A nanobody against a Flavobacterium DUF5689 domain-containing protein

A surface of strands and loops that mixes greasy side chains with hydroxyls, amides and carboxylates poses a problem: a binder must cover the nonpolar parts without stranding the polar ones. The target here, a DUF5689 domain-containing protein from Flavobacterium, presents such a site to a 126-residue nanobody. All structures and effects on binding described here come from computation and have not been tested experimentally.

Target sequence: MKTIKSILKLLILTLAFTTVSCDDEPVDPALDLNAGNSSNSLFTAKIDGTNFVAAQTIGDFSETALGDQLIISGLTNNGKSISLQIINPSVGTFPASTESSNLSLLQYFDTAMGSINGAFSSFNPLTSTSIGTITITNFDRTNDKVSGTFSFSAYNISNSTTKLVTEGVFTNVEFDNQVD

Starting nanobody: QVQLVESGGGLVQAGDSLRLSCAASGRILLGAAVAWFRQAPGKEREFVAAIYVPLGITYYADSVRGRFTISKDNAKNTVNLRMNSLKSEDTAIYYCAAQLFFLIWGLYKEEEYQYWGQGTQVTVSS

The two are predicted to dock like this:
């Protein structure tokens, strides 16, 4: 019953997104898309075999009620993005998970498809499962940079489609550090 | 301690506009999905609109689509709701809420929001 109501509300959200609602502030100063960007940073992947190469990266490391949250995003110039959210990050390899002791979410967005139809995540609410892996190979708290790899099955409940995000790599992505 | 504070509510006539603001202490909004919910007298609280702040992606309930606009102002660390063409049915207490672990399917589920403001009254008279 809750799952059916959740699916219905999600469908309503899909319709609402396709309207005239324009964000009149596409880039904000506190989320400067150039913040943390350096000539040495890299964020790449493949989406169903097609290259994803970020033009910009965003990194944030902040204290939250859920724990210390690391957000790493790569954005293209044509409205595609990948966002990785990790609670209490550490060096190592971890499955994507919605368990409270290991919280992570890997997402792919394509705004050309609309914000609902173009939103895909490692979590599938119909099966209550996550499919994906994130590896942090270096978490440099001195220079506020992070590197690693990822892959995930990106599910969209609104159109019941999946995209395979493979060969994900982020290298020396600078994050805005608000922890400590 | 993170706090959300709503402002901008009041009494208006049908057809008027209002702008609500949600201010946060700290930088909670930078990684969050921020939503407005509303509760009319005798009704359950319902989803109105949301924004995934990192990417600026917006979502709306059908009942407000085309009339309401959610936006962010990172300089002021606020999320705003501009409400145009207000109707008496829009009369409610409006709440700002933040979901730190964004799940699109959980966007309208109030149990998925960890931080809540105290609400601001909007009253639309005929």
């Amino acid at each position: 019953m809750k799952t059916i109501k959740s699916i219905l509300k999600l469908l309503i959200l899909t319709l609402a997104f396709t309207t005239v609602s324009c964000d009149d502030e596409p880039v904000d100063p506190a989320l400067d898309l150039n913040a943390g960007n350096s000539s040495n940073s890299l964020f790449t992947a493949k989406i169903d075999g097609t290259n994803f190469v970020a033009a910009q990266t965003i990194g944030d490391f902040s204290e939250t009620a859920l724990g210390d949250q690391l957000i790493i995003s790569g954005l293209t110039n044509n409205g595609k993005s990948i966002s990785l959210q990790i609670i209490n990050p550490s060096v190592g390899t971890f499955p994507a998970s919605t368990e409270s002791s290991n919280l992570s979410l890997l997402q792919y967005f394509d705004t050309a498809m609309g914000s609902i139809n173009g939103a895909f995540s490692s979590f599938n609410p119909l099966t209550s499962t996550s499919i994906g892996t994130i590896t942090i190979t270096n978490f440099d708290r001195t220079n506020d940079k992070v590197s690693g790899t990822f892959s995930f099955s990106a599910y969209n409940i609104s159109n019941s489609t999946t995209k395979l995000v493979t060969e994900g790599v982020f290298t020396n992505v600078e994050f805005d550090n608000q922890v400590d | 301690q993170v706090q959300l504070v709503e402002s901008g509510g009041g009494l208006v006539q049908a057809g008027d506009s209002l702008r609500l603001s949600c201010a946060a202490s700290g930088r909670i909004l930078l990684g969050a999905a921020v939503a407005w919910f509303r509760q009319a007298p005798g009704k359950e609280r319902e989803f109105v609109a949301a924004i995934y702040v990192p990417l600026g992606i917006t979502y709306y309930a059908d009942s407000v689509r085309g009339r309401f606009t959610i936006s962010k102002d990172n300089a002021k660390n606020t999320v705003n709701l501009r409400m145009n063409s207000l109707k008496s049915e829009d009369t409610a207490i409006y709440y700002c809420a933040a979901q730190l672990f964004f799940l699109i399917w959980g966007l309208y589920k109030e149990e998925e929001y960890q931080y809540w403001g105290q609400g601001t009254q909007v009253t639309v008279s005929s």

Numbering runs sequentially along each chain, without an antibody scheme. Each trial makes swaps in the parent sequence, the best nanobody so far, and is judged against it.

The first trial, F101D, replaces a CDR3 ring that lies against the target's Leu66, Ile87, Leu103, Ser104 and Leu105. Predicted affinity decreases. No reliable pose emerges for the variant, probably because a carboxylate is costly to bury among aliphatic side chains.

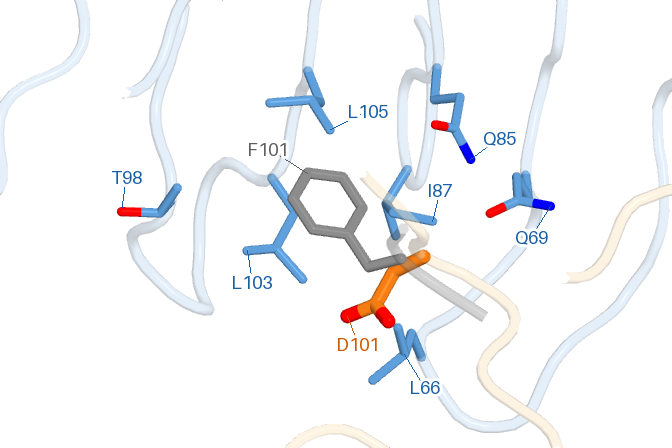
F101D laid onto the earlier pose near target Leu66, Ile87 and Leu105, with the old side chain gray, the new one orange and target residues blue. Each close-up shows one of several predicted models, with close polar atoms joined by dashes; the text counts only contacts that most of the models share.

F101I puts a branched hydrocarbon in place of the same ring. Predicted affinity is essentially unchanged, and the parent sequence stays. In a shifted pose, isoleucine touches only Leu66 and Leu103 of the target, suggesting that nonpolar character matters more here than aromaticity.

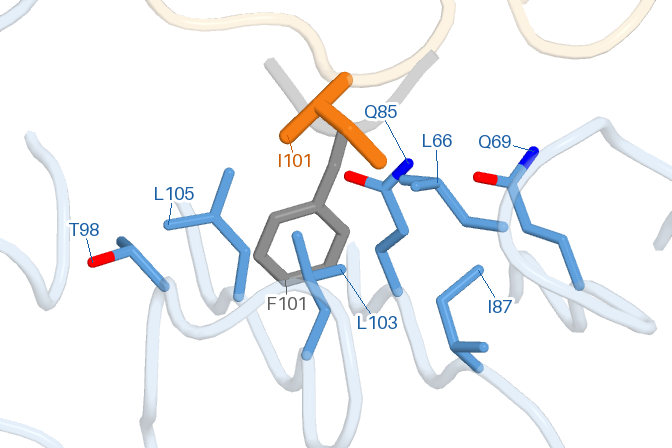
F101I among target Leu66, Ile87, Leu103 and Leu105.

Y108S shortens a CDR3 tyrosine that has no consistent contact with the target. The variant is expected to be a weaker binder. Its placement is uncertain, and contacts do not explain the loss; the ring may support the loop's shape.

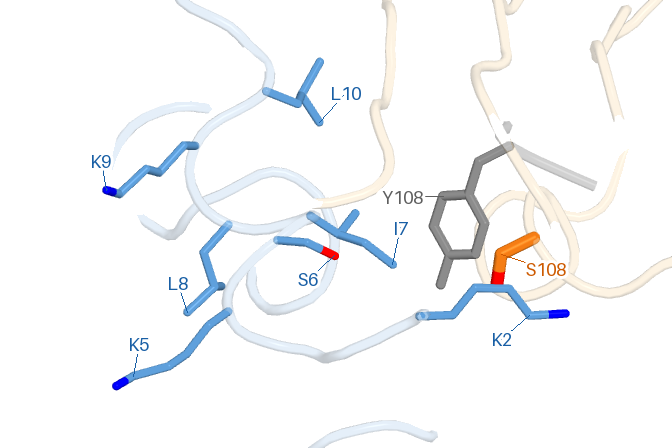
Y108S with target residues including Lys5, Ile7 and Leu10.

In CDR1, R27Q removes an arginine that forms a salt bridge with target Asp176 and rests against Gln178. Predicted affinity falls. The model cannot place this variant with confidence, but a neutral amide plausibly forfeits the attraction to the target's acidic groups.

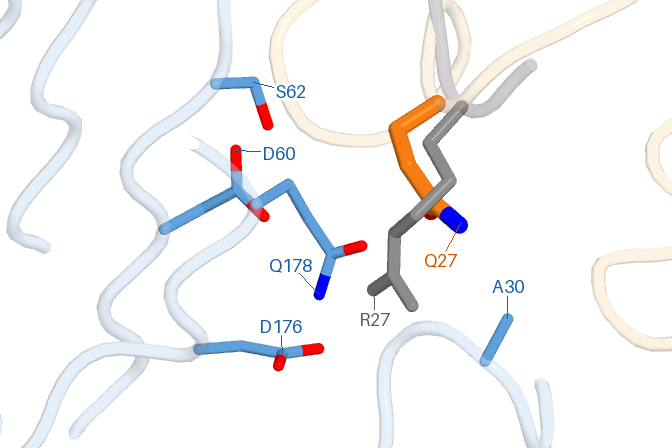
R27Q laid onto the earlier pose near target Asp60, Asp176 and Gln178.

Y52F/Y108T changes CDR2's Tyr52, which hydrogen bonds to target Ser83 and touches Phe109, along with the binder's Tyr108, which has no regular partner. The pair is expected to give a weaker binder. No dependable pose results, and this trial cannot divide the effect between the swaps.

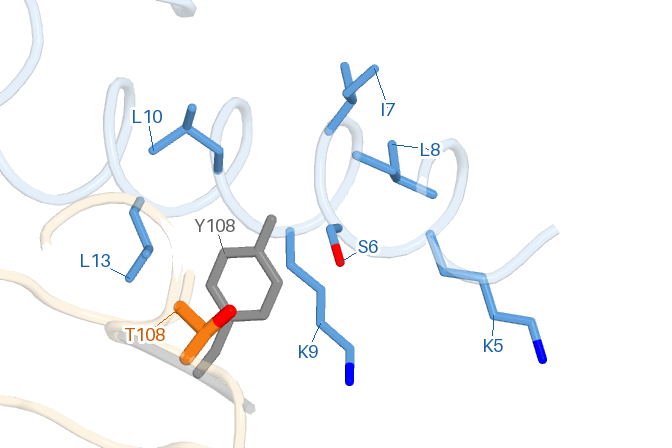
Y108T laid onto the earlier pose near target Lys5, Ile7 and Leu10.

G56E/L103Q alters CDR2's Gly56, which makes no lasting contact, and CDR3's Leu103, which lies on target Leu105 and Phe123. The modelled interface improves, and this variant becomes the parent sequence. Glu56 also lacks a steady partner, while Gln103 only grazes the leucine's former neighbours. As the pose shifts, the binder's Tyr52 gains a hydrogen bond to Gln85 and its Trp105 reaches Ile157, though its Leu100 leaves Thr64. The repositioning may account for the gain, but neither swap can be credited alone.

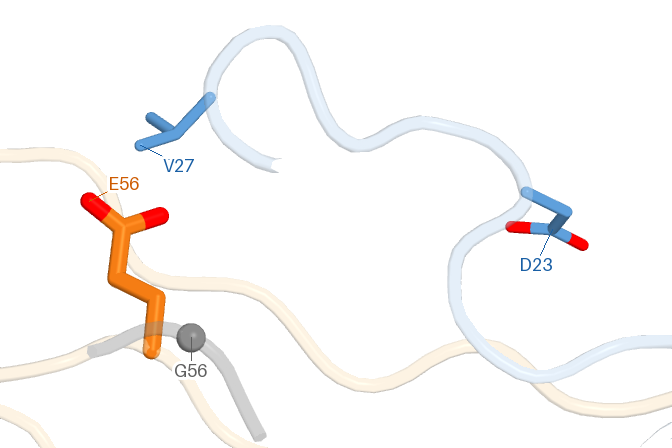
G56E with target Asp23 and Val27.

L30S replaces a CDR1 leucine that sits against target Asp60. Predicted affinity increases, and the swap is carried forward. Ser30 hydrogen bonds to the aspartate, likely a better match for a carboxylate than hydrocarbon is. The pose moves again, bringing the binder's Ile57, Leu100 and Gln103 against Thr111, Thr64 and Leu105, respectively. Lost in exchange are the Tyr52 bond to Gln85, Phe102's packing on Gln107, and a salt bridge that the binder's Arg27 makes with Asp60 in the preceding pose.

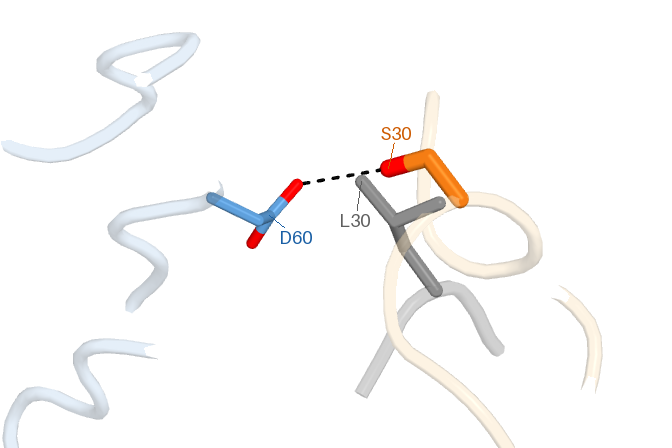
L30S beside target Asp60.

Y52F, now alone, deletes the hydroxyl that bonds to target Ser83. The modelled interface deteriorates. The remaining ring rests on Phe109, and the binder's Phe101 loses touch with Leu66. Ring packing apparently cannot make up for the missing hydrogen bond.

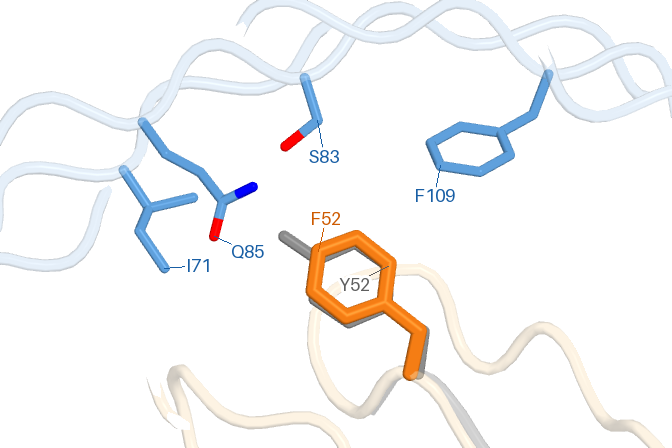
Y52F near target Ser83, Gln85 and Phe109.

L55F enlarges a CDR2 leucine nestled against target Leu75, Ser81 and Phe109. This variant is expected to be a much weaker binder. The ring adds Ser73 and Ser83 to those neighbours, and in a shifted pose the binder's Ile57 and Tyr59 gain contacts with Ser115. However, CDR3 loses backbone hydrogen bonds from Leu100 to target Gln69, Phe102 to Gln85 and Ile104 to Gln107. Extra bulk in one loop seems to pry another out of position.

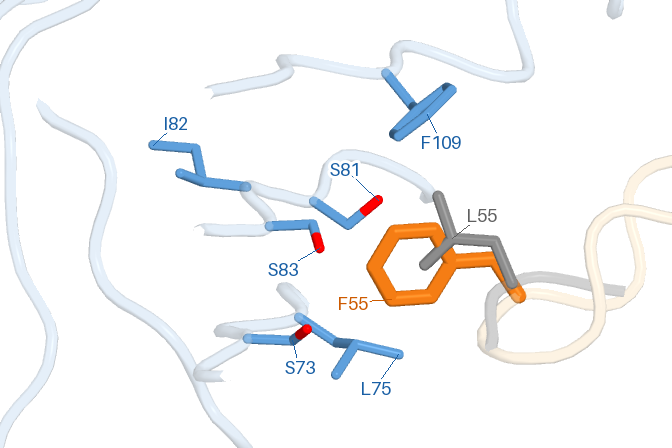
L55F near target Ser73, Leu75 and Phe109, with the old binder laid onto the new pose.

L55E puts a charge in place of that leucine, beside the same target residues. Predicted affinity drops sharply. Glu55 hydrogen bonds to Ser81 and still touches Phe109, but leaves Leu75. The binder's Ile104 loses its bond to Gln107, and its Trp105 trades Ala119 and Asn156 for Phe123. The new bond probably cannot repay the cost of partly burying a carboxylate.

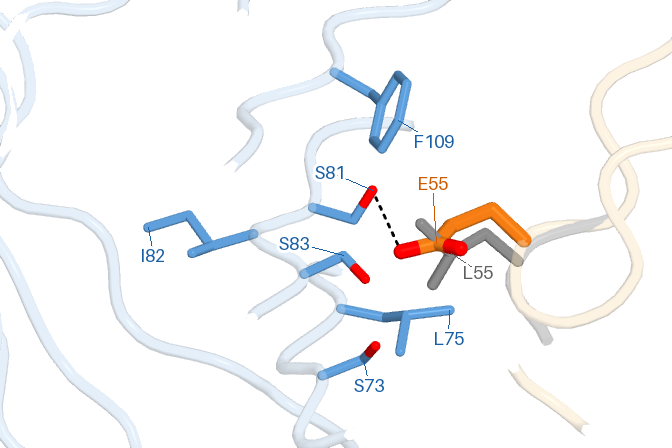
L55E near target Leu75, Ser81 and Phe109.

F102L changes a CDR3 residue whose ring meets target Phe109 while its backbone hydrogen bonds to Gln85 and Gln107. The modelled interface deteriorates greatly. The pose shifts, leucine merely brushes Gln85, Leu105 and Gln107, and the binder's Gln103 and Ile104 lose their holds on Leu105 and Gln107. The ring may seat the loop in a way that a branched chain cannot.

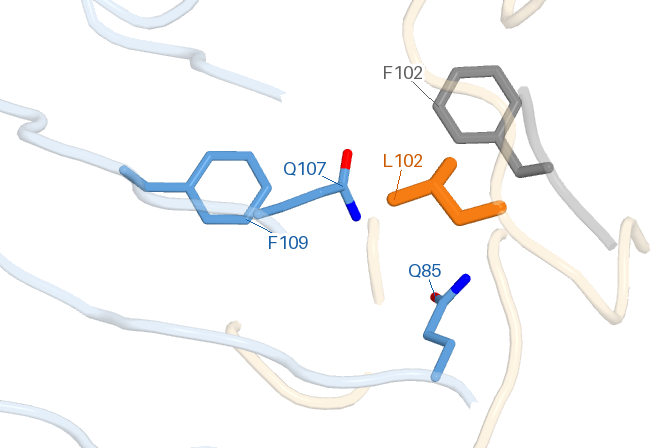
F102L near target Gln85, Gln107 and Phe109.

F102N offers a small amide in place of this ring and its contact with target Phe109. A much weaker binder is expected. Asparagine only skims the surface, and although the altered pose brings new contacts elsewhere, the binder's Phe101 comes away from Leu66 and Ile87. Polarity seems no substitute for the ring, even beside glutamines.

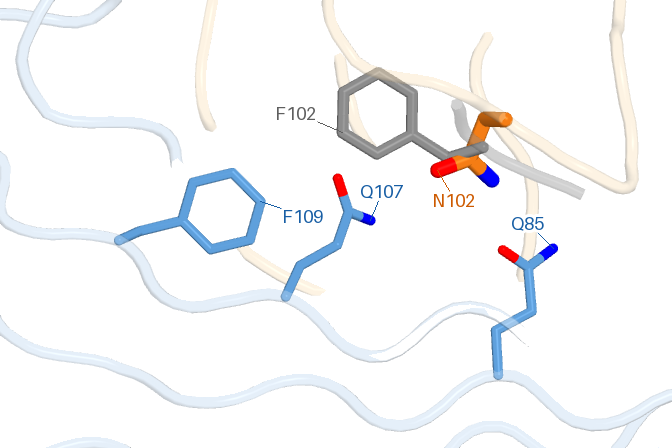
F102N near target Gln85, Gln107 and Phe109.

F102S trims the same phenylalanine to a hydroxymethyl group. Predicted affinity decreases. Serine keeps the backbone bond to target Gln107, but the pose rearranges, and the binder's Leu55 and Ile57 leave Phe109 and Thr111. The retained bond may be why the penalty is smaller than with leucine or asparagine; none of them replaces the aromatic contact.

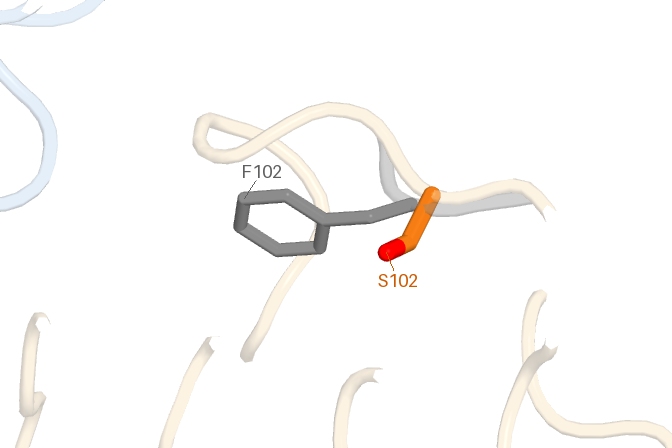
F102S with the old binder laid onto the new pose and no target residue close enough to draw.

F101Y adds a hydroxyl to the ring now surrounded by target Leu66, Gln69, Gln85, Ile87, Leu103, Ser104 and Leu105. Predicted affinity decreases steeply. With no trustworthy pose the cause is uncertain, but the hydroxyl may find neither room nor a partner. That would fit the earlier tolerance of isoleucine and the penalty for aspartate.

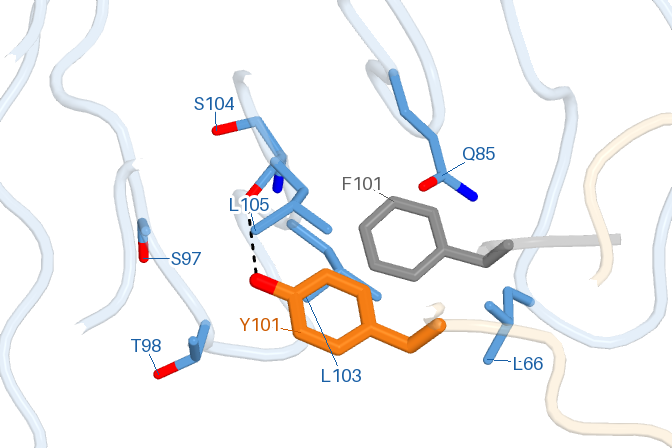
F101Y near target Leu66, Gln85, Leu103 and Leu105.

Y59D exchanges a CDR2 tyrosine lying over target Ser115 and Ile116 for a short acid. The modelled interface deteriorates severely. Asp59 touches only Ile116, a poor companion for a charge. The binder's Ile57 moves from Thr111 to Ser115, and its Phe101 and Phe102 lose their contacts with Gln85, so the ring probably helps steady the wider interface.

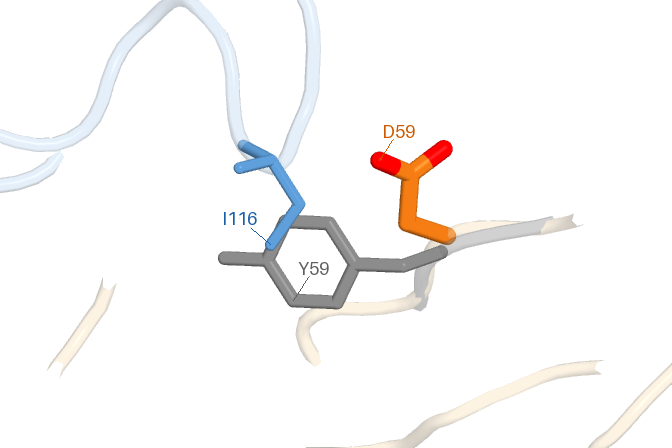
Y59D beside target Ile116, with the old binder laid onto the new pose.

T58K changes the adjacent threonine, whose backbone hydrogen bonds to target Ser115. The result is expected to be a weaker binder. Lysine preserves that bond, but the pose shifts, separating the binder's Ile57 from Thr111 and its Ile104 from Gln107. Local contacts do not explain why, though the branched threonine may help hold CDR2 in shape.

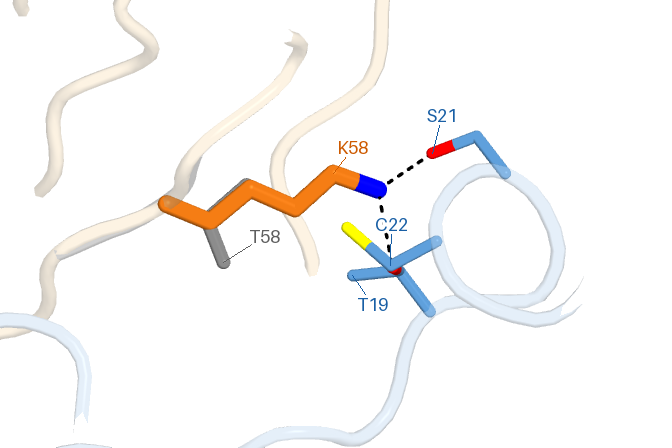
T58K with target Thr19, Ser21 and Cys22, the old binder laid onto the new pose.

P54I replaces a CDR2 proline that scarcely reaches target Ile58 and Leu75. The variant is expected to be a stronger binder and becomes the parent sequence. Ile54 packs against Ile58 and Ile71, apparently covering nonpolar surface that proline leaves unused. The binder's Leu29, Ser30 and Phe102 gain packing on Thr64, Asp60 and Gln107, respectively, while its Leu55 leaves Ser81 and its Leu100 gives up Thr64 and the bond to Gln69.

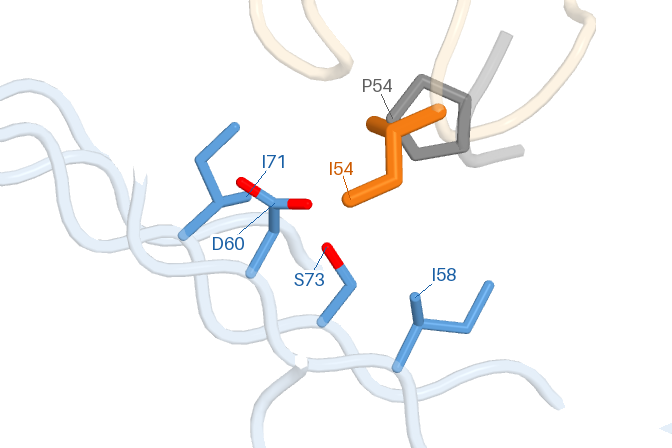
P54I near target Ile58, Asp60, Ile71 and Ser73.

The best design overall carries L30S/P54I/G56E/L103Q. Its interface is modelled with confidence, and it is expected to be a far stronger binder than the starting nanobody.

Final nanobody: QVQLVESGGGLVQAGDSLRLSCAASGRILSGAAVAWFRQAPGKEREFVAAIYVILEITYYADSVRGRFTISKDNAKNTVNLRMNSLKSEDTAIYYCAAQLFFQIWGLYKEEEYQYWGQGTQVTVSS

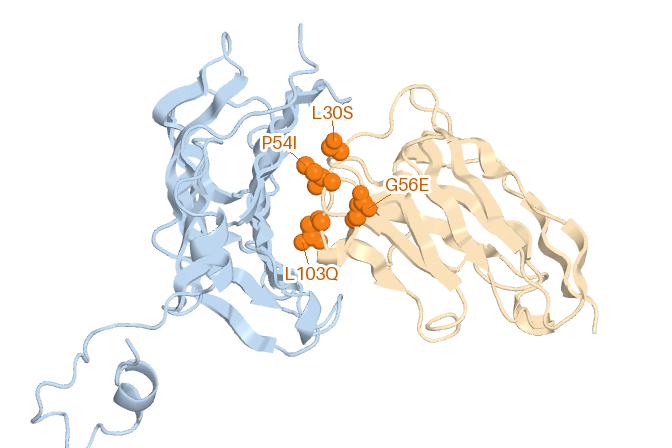
The whole final complex, with the target pale blue, the binder pale orange and the side chains that differ from the start as orange spheres.

For this target, the predictions favor closely fitted nonpolar side chains in CDR2 and CDR3. Binder position 101 suits phenylalanine, or isoleucine as tested in the starting design, against the patch around target Leu66 and Leu103. Position 102 does best with phenylalanine, meeting target Phe109, while the backbones of binder residues 102 and 104 bond to Gln107. Isoleucine at 54 covers target Ile58 and Ile71, leucine at 55 fits Leu75 and Phe109, and tyrosine at 59 lies over Ile116. The binder's Trp105 spans target Ala119, Pro125 and Ile157, though it is never varied.

Polar groups are favored where they have partners: the binder's Tyr52 hydroxyl with target Ser83 and Gln85, and its Ser30 and Arg27 with Asp60. The models also support keeping the binder's Thr58 and Tyr108, the latter finally touching Ile116, while Glu56 and Gln103 are supported only as a pair. They argue against acids at binder positions 55, 59 and 101, a hydroxyl on the ring at 101, a ring at 55, and loss of the ring at 102. A new local contact is no guarantee of higher predicted affinity, particularly when it costs CDR3 its backbone bond to target Gln107.